An arginine is the most distinctive residue of this site: it projects from a helix, offering a charged tip for polar partners and a long stem for nonpolar ones. It belongs to the target, a PadR N-terminal domain-containing transcription regulator from Actinomycetes. The binder is a nanobody, and each chain is numbered sequentially. All structures and binding outcomes here are computed, and none has been measured.

Target sequence: MRGASTRLFLLAELASRGEAHGHELRREAALGRAEMWSEVGIGSIYSTLRRMAEEGLLRVVRSEREGAMPERTVYALTAEGRKELSVLRAAMLREVVVGTDPFDLALACSADVPVQELRDVVTDRLSTLRVRISELEHLRISAGPHLDERDHLLFEHLLIRLRADIDWHEGLFAVFERKRNND

Starting binder: QVQLVESGGGLVQPGGSLRLSCAASGSDFIVHIHGWYRQAPGKQRELVAHIVYLGGTDYADSVKGRFTISRDNAKNTVYLQMNSLKPEDTAVYYCNERLMRFGFGSNPRPEDDESWGQGTQVTVSS

Structure prediction before any mutation:
């Protein structure tokens, strides 16, 4: 998943820009919306670019050297790169992901954790989730003039997921609250 | 008009600390990415750190662990806390602001909405 997301991001960015060097692509991954709803591996950008060039998906437009500075490489898509973009995008559009949350594993193995501690954890998580949804709603409203139709849909998808997660945590808190009252 | 005003620069001994501030006015602060860049004599301007509204940050390798970027959205202000300063950190530090990119190919180039401050000098000298 993370590797496929990084490949798709790089192919799509190069298709949009025509050509770019590795530093520009890494900067876009760090600055752009991709971090909000994709799992682009920022630390693996350079190795992924090299690998895709070795696979024939990218071509090296030029390599630059400036004295003792590291070599800079400008990439562009090949015809095979454009085909791979289409294939990867089609596959990821059809893939349904049921993700895992580290919290679920921690909860599953928490039989020896005092109920009061679990209540405190859920309270802290709810506080964090409520702040996050408020921040995202504020960002969506402020960003409105800059969003196209797909951007609006992606914001709504994230907000719906957060609201569902809040609802689940509220139910979980009620379960742990009942255990305190019975004890 | 967007204005970015840096402050907090100065002369400090190696190992010392400084805190830079950048006050932004005339812009919609939360839809922009903010950053600090620096330019040493005879060198090209280089990225130091970036921050986005939702708290994501990125740092140059040379400052990671020593510098911390932060923002106060109520004051439209970005900060750079610089600790363990070294002579090689000597430079003019510039605050930068540019529009977040929300989509592929549908938005203007980020460079077209980019703004810079006038810079503040940081000198680390024994």
């Amino acid at each position: 998943m993370r590797g496929a997301s990084t490949r798709l991001f790089l192919l799509a960015e190069l298709a949009s820009r025509g050509e770019a060097h590795g530093h520009e692509l890494r900067r876009e991954a760090a600055l752009g919306r991709a971090e909000m709803w994709s799992e682009v591996g920022i630390g693996s950008i350079y190795s992924t670019l090299r690998r895709m060039a070795e696979e024939g998906l990218l071509r090296v437009v030029r390599s630059e050297r400036e004295g003792a500075m590291p070599e800079r490489t400008v990439y562009a898509l090949t015809a095979e790169g454009r085909k791979e973009l289409s294939v990867l995008r089609a596959a990821m559009l059809r893939e349904v992901v049921v993700g895992t949350d580290p919290f679920d594993l921690a909860l599953a193995c928490s039989a020896d954790v005092p109920v009061q501690e679990l209540r405190d954890v859920v309270t802290d998580r709810l506080s964090t989730l409520r702040v996050r949804i408020s921040e995202l709603e504020h960002l969506r409203i402020s960003a409105g003039p800059h969003l196209d139709e797909r951007d609006h849909l992606l914001f709504e998808h994230l907000l719906i997921r957060l609201r569902a997660d809040i609802d689940w945590h509220e139910g979980l808190f009620a379960v742990f609250e009942r255990k305190r009252n019975n004890d | 008009q967007v204005q970015l005003v840096e402050s907090g620069g100065g002369l400090v001994q190696p190992g010392g600390s400084l805190r830079l501030s950048c006050a932004a006015s005339g812009s919609d602060f939360i839809v922009h990415i903010h950053g600090w860049y620096r330019q040493a004599p005879g060198k090209q301007r280089e990225l130091v750190a970036h921050i986005v509204y939702l708290g994501g940050t990125d740092y140059a390798d040379s400052v990671k662990g020593r510098f911390t970027i932060s923002r106060d959205n109520a004051k439209n202000t970005v900060y750079l806390q610089m600790n363990s300063l070294k002579p090689e950190d000597t430079a003019v530090y510039y605050c930068n602001e540019r529009l977040m990119r929300f989509g592929f190919g549908s938005n203007p180039r980020p460079e077209d909405d980019e703004s810079w401050g006038q810079g503040t000098q940081v000198t680390v000298s024994s």

At the start, the binder's Phe102, in CDR3, makes a backbone hydrogen bond to that arginine, Arg33, and lies against the target's Ala143, His146 and Leu147. CDR1 sits near the target's Ser142, while CDR2 reaches from Arg26 and Leu31 across to Leu139.

With Y53F, L54F, S106G and D113S, the first trial's binder is predicted to grip the target worse. In CDR2, Phe53 keeps the tyrosine's contacts and adds the target's Leu136, but Phe54 trades the target's Glu135 and Leu139 for Leu158. The binder's Arg98 also loses its salt bridge to Glu28. The two CDR3 substitutions are at or beyond the edge of the interface, so the bulkier residue at 54 is a plausible, unproven cause.

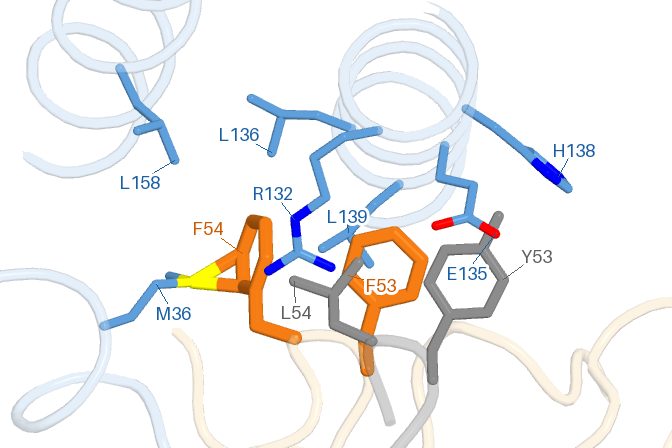
L54F and Y53F near the target's Glu135, Leu136 and Leu139, with old side chains in gray, new ones in orange and target residues in blue. In every panel, a dashed line is a polar contact in that particular model; the text counts only contacts that most of the models share.

For D58I with F102I, predicted binding deteriorates sharply. No reliable pose emerges, so only the old contacts offer clues. Isoleucine cannot replace the salt bridge from CDR2's Asp58 to the target's Arg26, and it lacks the flat ring that Phe102 lays against the target's His146 and Leu147. Either loss could be responsible.

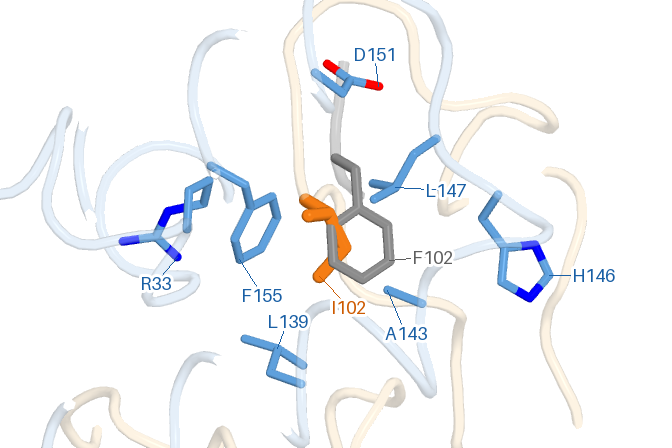
F102I among the target's Arg33, Ala143, His146 and Leu147.

Swap in G56N and R109P, and the nanobody ends up a stronger predicted binder. Neither position, in CDR2 and CDR3 respectively, touches the target steadily before or after. The binder's Arg101 does gain a hydrogen bond to the target's Ser16. Proline may stiffen the loop in a useful shape, though the contacts cannot establish that. Both substitutions enter the running best.

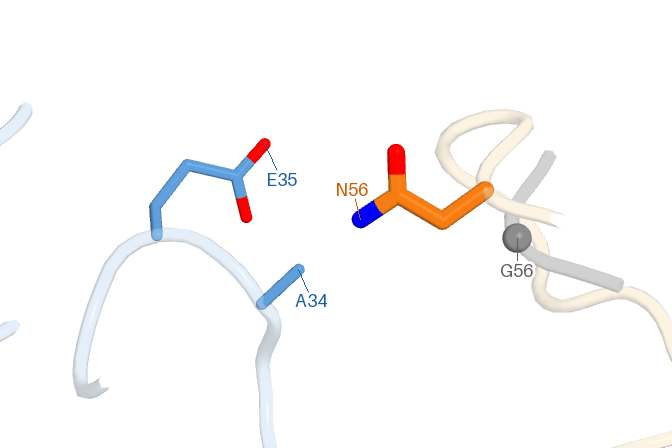
G56N beside the target's Ala34 and Glu35.

The variant carrying Y53F and L99K is predicted to bind far less tightly than the running best. Its pose is too uncertain to interpret. Previously, Tyr53 rested on the target's Glu135 and Leu139, and CDR3's Leu99 on His146. Since Phe53 allowed a pose in the first trial, suspicion falls on lysine, which puts a charge where a nonpolar side chain sat.

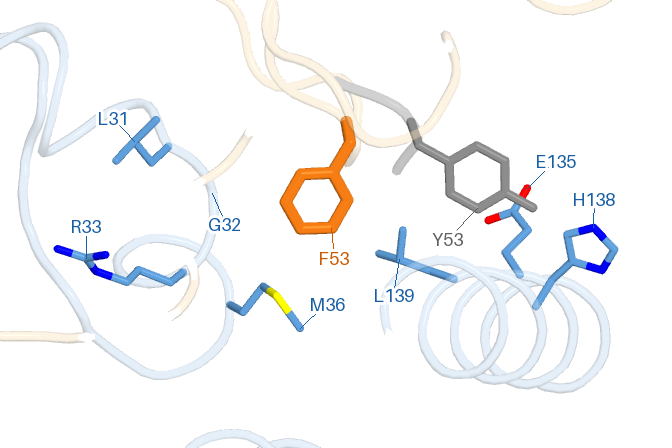
Y53F near the target's Glu135, His138 and Leu139.

Together, F104Y and P110R boost predicted affinity. In CDR3, Phe104 lay against the target's Phe9, Ala12 and Glu13. Tyr104 exchanges Phe9 for Ser16 and adds a hydrogen bond to Glu13, and the binder's Pro108 settles against Arg17. Position 110 has no stable contact in either form. Tyrosine is the likelier contributor, since a ring with a hydroxyl suits this partly polar patch. The pair is carried forward.

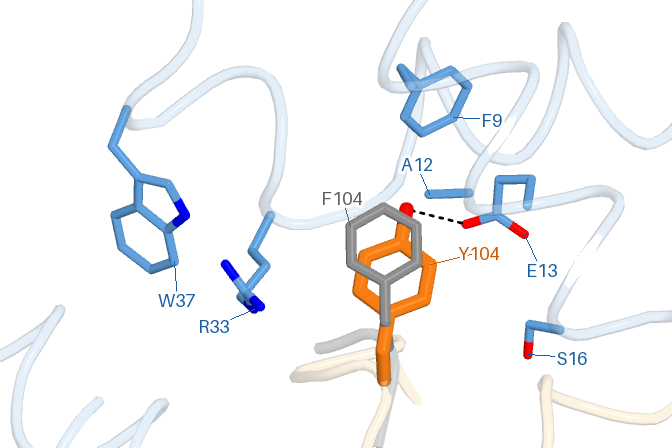
F104Y beside the target's Phe9, Ala12, Glu13 and Ser16.

With I30V, H50A, D112E and E114G, the modelled grip is better. In CDR1, Val30 keeps the target's Leu139 and touches Ser142 in place of His138. In CDR2, Ala50 only grazes Leu31, on which the histidine rested. In CDR3, Glu112 stays clear of the target, and Gly114 gives up a salt bridge to Arg27, which the binder's Glu111 takes over. Smaller side chains may let the loops seat more closely, but no single one can be credited. All four join the running best.

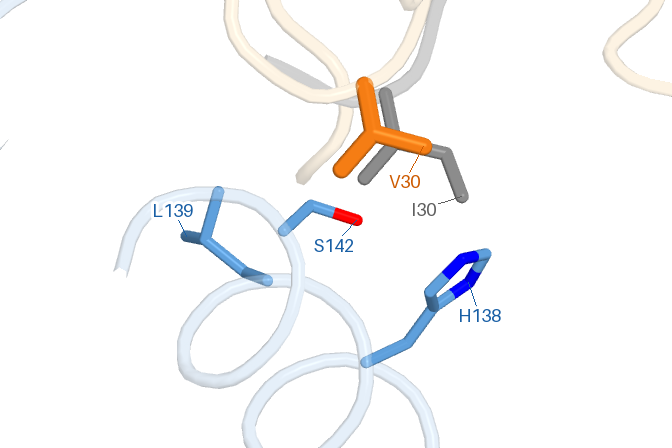
I30V against the target's His138, Leu139 and Ser142.

After D28N, I33V, V52T and N107R, predicted binding is essentially unchanged. The binder's Val33 largely withdraws from the target's Leu31, while Thr52, shaped like the valine it replaces, holds on to it. Asn28 stays marginal and Arg107 finds no partner. New contacts from the binder's Met100 to Leu139 and Pro108 to Ser16 may offset the loss. None of these substitutions is kept.

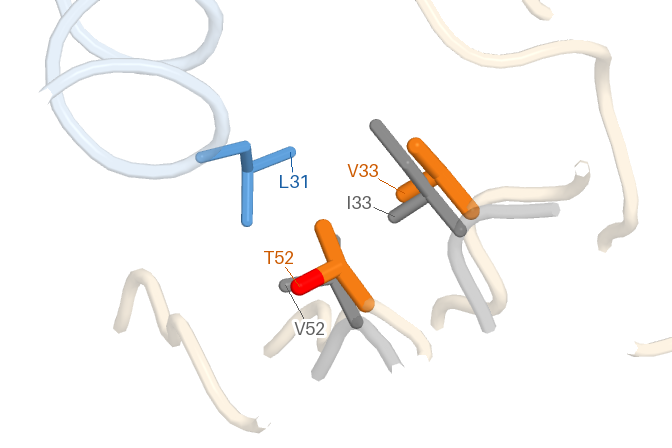
V52T and I33V around the target's Leu31.

Introduce Y53N and M100F, and the result is a much weaker predicted binder. In the running best, Tyr53 covers the target's Glu135 and Leu139 and hydrogen-bonds to His138, whereas the short Asn53 retains only Leu139. Methionine at 100 just brushed the target's Leu31, but phenylalanine presses on Gly32 and Met36. The binder's Val30 shifts and its Ile33 leaves Leu31, suggesting that the new ring contacts come with a disturbed fit.

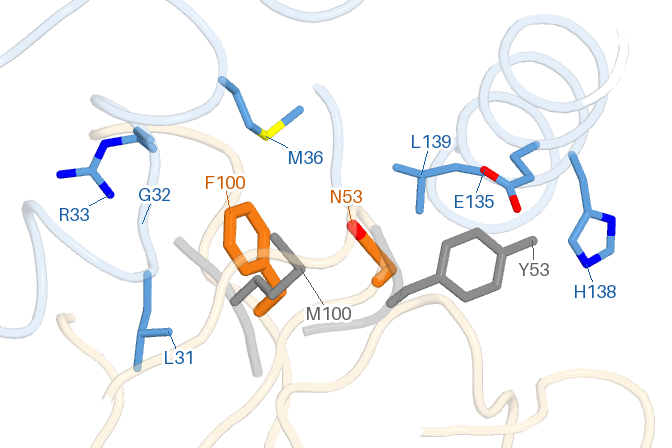
M100F and Y53N with the target's Gly32, Met36, Glu135, His138 and Leu139.

The L99F and Y104S variant is expected to bind far less tightly than the running best. Phe99 still meets the target's His146. Ser104, however, abandons Ala12, Glu13 and Ser16 for glancing contacts elsewhere, and the binder's Arg101 loses its hydrogen bond to Ser16. A hydroxyl is apparently of little use here without the ring that gives it reach.

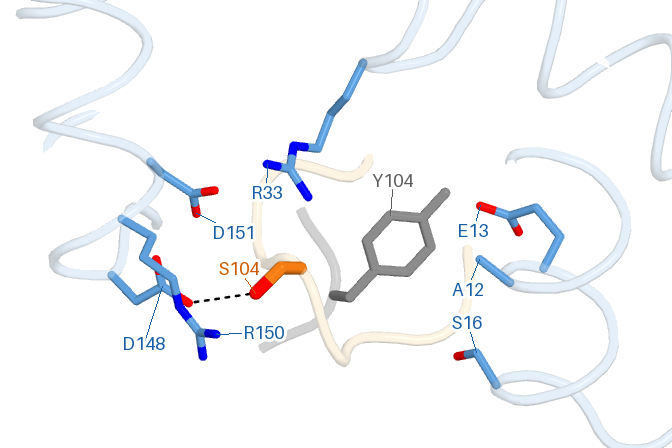
Y104S with the target's Ala12, Glu13, Ser16, Arg33 and Asp151.

R101S and F102N together severely compromise computed affinity. Arg101 had a salt bridge to the target's Glu13 and a hydrogen bond to Ser16; serine offers just a hydrogen bond to Glu28. Asn102 forfeits the backbone bond to Arg33 and the packing across Leu139, Ala143, His146 and Leu147. The binder's Tyr104 also loses its bond to Glu13, so these CDR3 residues seem to support one another.

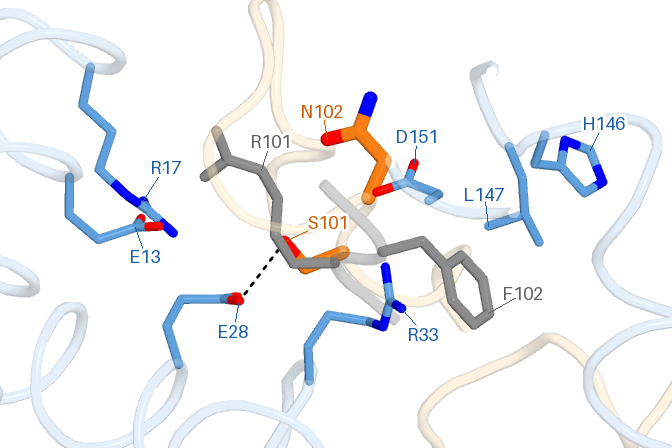
F102N and R101S near the target's Glu13, Glu28, Arg33, His146 and Leu147.

With I51L and P109G, the binder is predicted to hold the target less well. The direct changes are small: position 51 loses a faint touch on the target's Leu31, and 109 still skims Arg17. Yet the binder's Phe102 loses its backbone bond to Arg33, and Tyr104 slips off Ser16. Glycine may loosen CDR3, which would fit the earlier gain when proline arrived, though neither trial changes 109 alone.

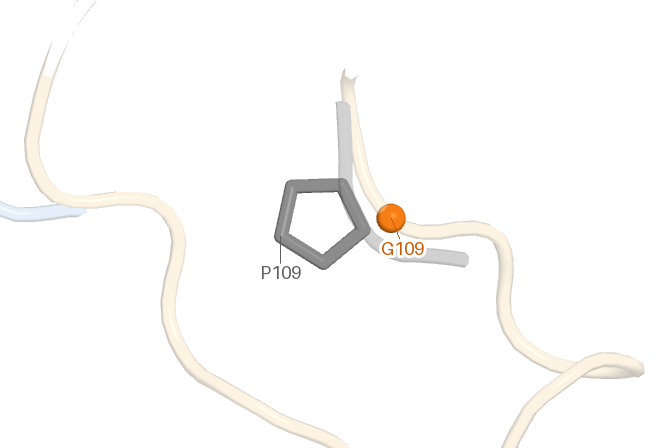
P109G, with no target residue close enough to be drawn.

For A50H and N56G, which restore two starting residues, modelled binding deteriorates. His50 rests on the target's Arg27 and Leu31, but Gly56 loses the asparagine's light contact with Ala30 and Leu31, and the binder's Asp58 leaves Leu31. At least one of the earlier CDR2 substitutions therefore seems useful, and extra contact at 50 does not ensure a better fit.

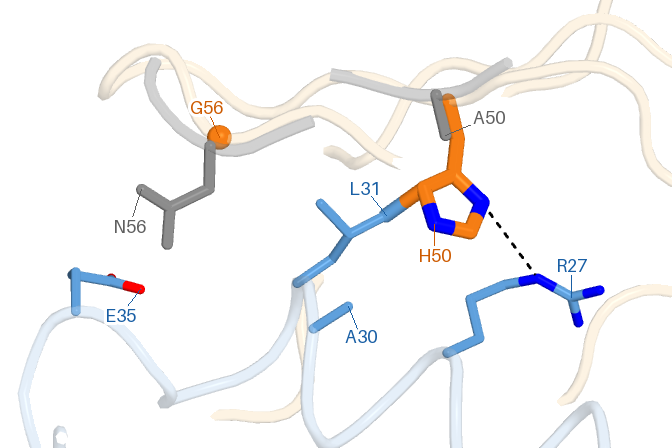
A50H and N56G near the target's Arg27, Ala30 and Leu31.

Put in R98H and Y104N, and the nanobody becomes a weaker predicted binder. Neither new CDR3 residue engages the target consistently. His98, shorter than arginine and mostly neutral, drops the salt bridge to the target's Glu28. Asn104 loses all that tyrosine did at Ala12, Glu13 and Ser16, echoing the serine variant.

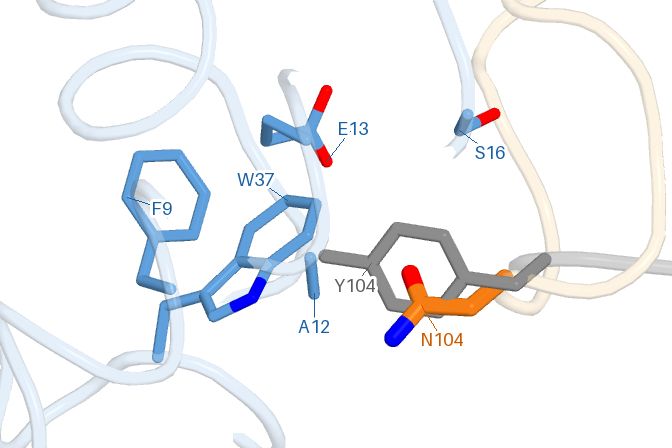
Y104N near the target's Ala12, Glu13 and Ser16.

The variant with Y53R and F102Y is predicted to bind much less tightly than the running best. Arg53 only brushes the target's Glu135 and His138, forming no salt bridge, and the binder's Leu54 comes off Leu136 and Leu139. Tyr102 keeps the target's Ala143, His146 and Leu147 but loses Leu139 and Arg33, backbone bond included. A hydroxyl may be hard to accommodate here, although the arginine could also account for the drop.

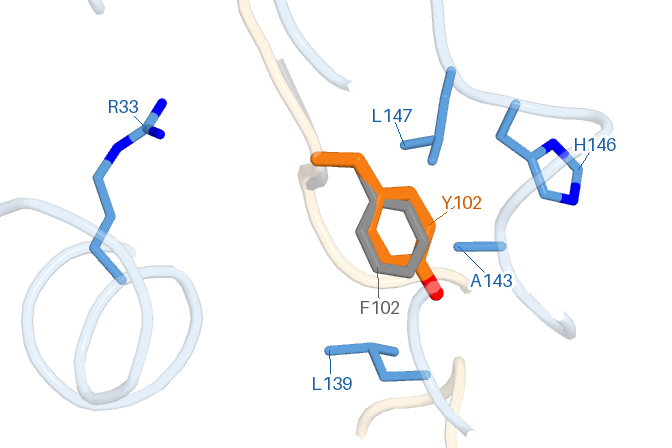
F102Y among the target's Arg33, Leu139, Ala143, His146 and Leu147.

Combining L54F with L99Y lowers predicted affinity. Tyr99 stays on the target's His146, as leucine did. Phe54 keeps Glu135 and Leu139 but loses Leu136 and the backbone bond to Arg132, while the binder's Tyr53 lets go of His138 and Leu139. As in the first trial, a ring at 54 seems to fit this helix less well than leucine.

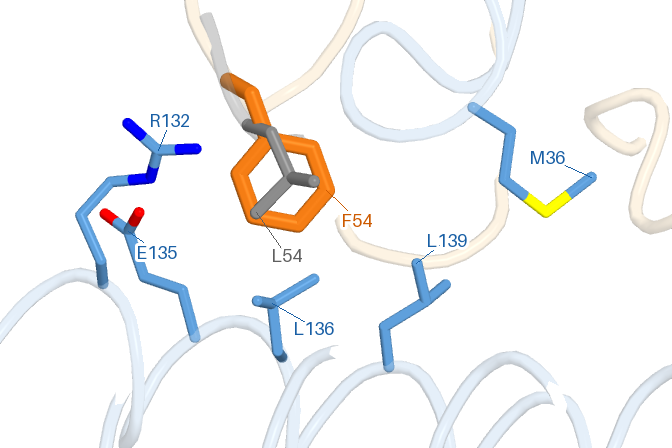
L54F with the target's Arg132, Glu135, Leu136 and Leu139.

The best design overall comes from the sixth trial and carries I30V, H50A, G56N, F104Y, R109P, P110R, D112E and E114G. It is predicted to bind far better than the start, with a confidently modelled interface.

Final binder: QVQLVESGGGLVQPGGSLRLSCAASGSDFVVHIHGWYRQAPGKQRELVAAIVYLGNTDYADSVKGRFTISRDNAKNTVYLQMNSLKPEDTAVYYCNERLMRFGYGSNPPREEDGSWGQGTQVTVSS

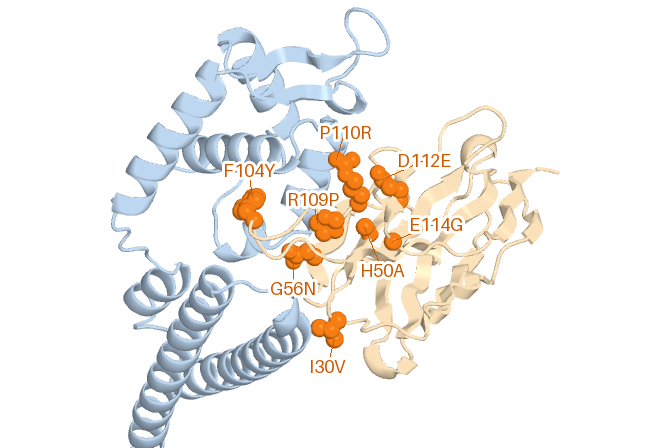
The whole final complex, with the target in pale blue, the binder in pale orange and side chains that differ from the start as orange spheres.

Because substitutions always came in groups, preferences at single positions remain inferences. In CDR3, the predictions favor phenylalanine at 102, spanning the target's Arg33, Leu139, Ala143, His146 and Leu147, and tyrosine at 104, bonded to Glu13. They favor arginines at 98 and 101 for the target's Glu28 and Glu13, leucine at 99 against His146, and proline at 109. In CDR2, they favor Tyr53 and Leu54 along the target's Glu135 to Leu139 stretch, Asp58 opposite Arg26, and the pairing of Ala50 with Asn56. Compact nonpolar residues at 30 and 31 cover the target's Ser142, and Glu111 supplies a partner for Arg27.

The predictions argue against small polar residues at binder positions 101, 102 and 104, extra bulk at 54 and 100, lysine at 99 and glycine at 109. Even conservative swaps deserve caution at 53 and 102, where every variant tried has weaker predicted binding.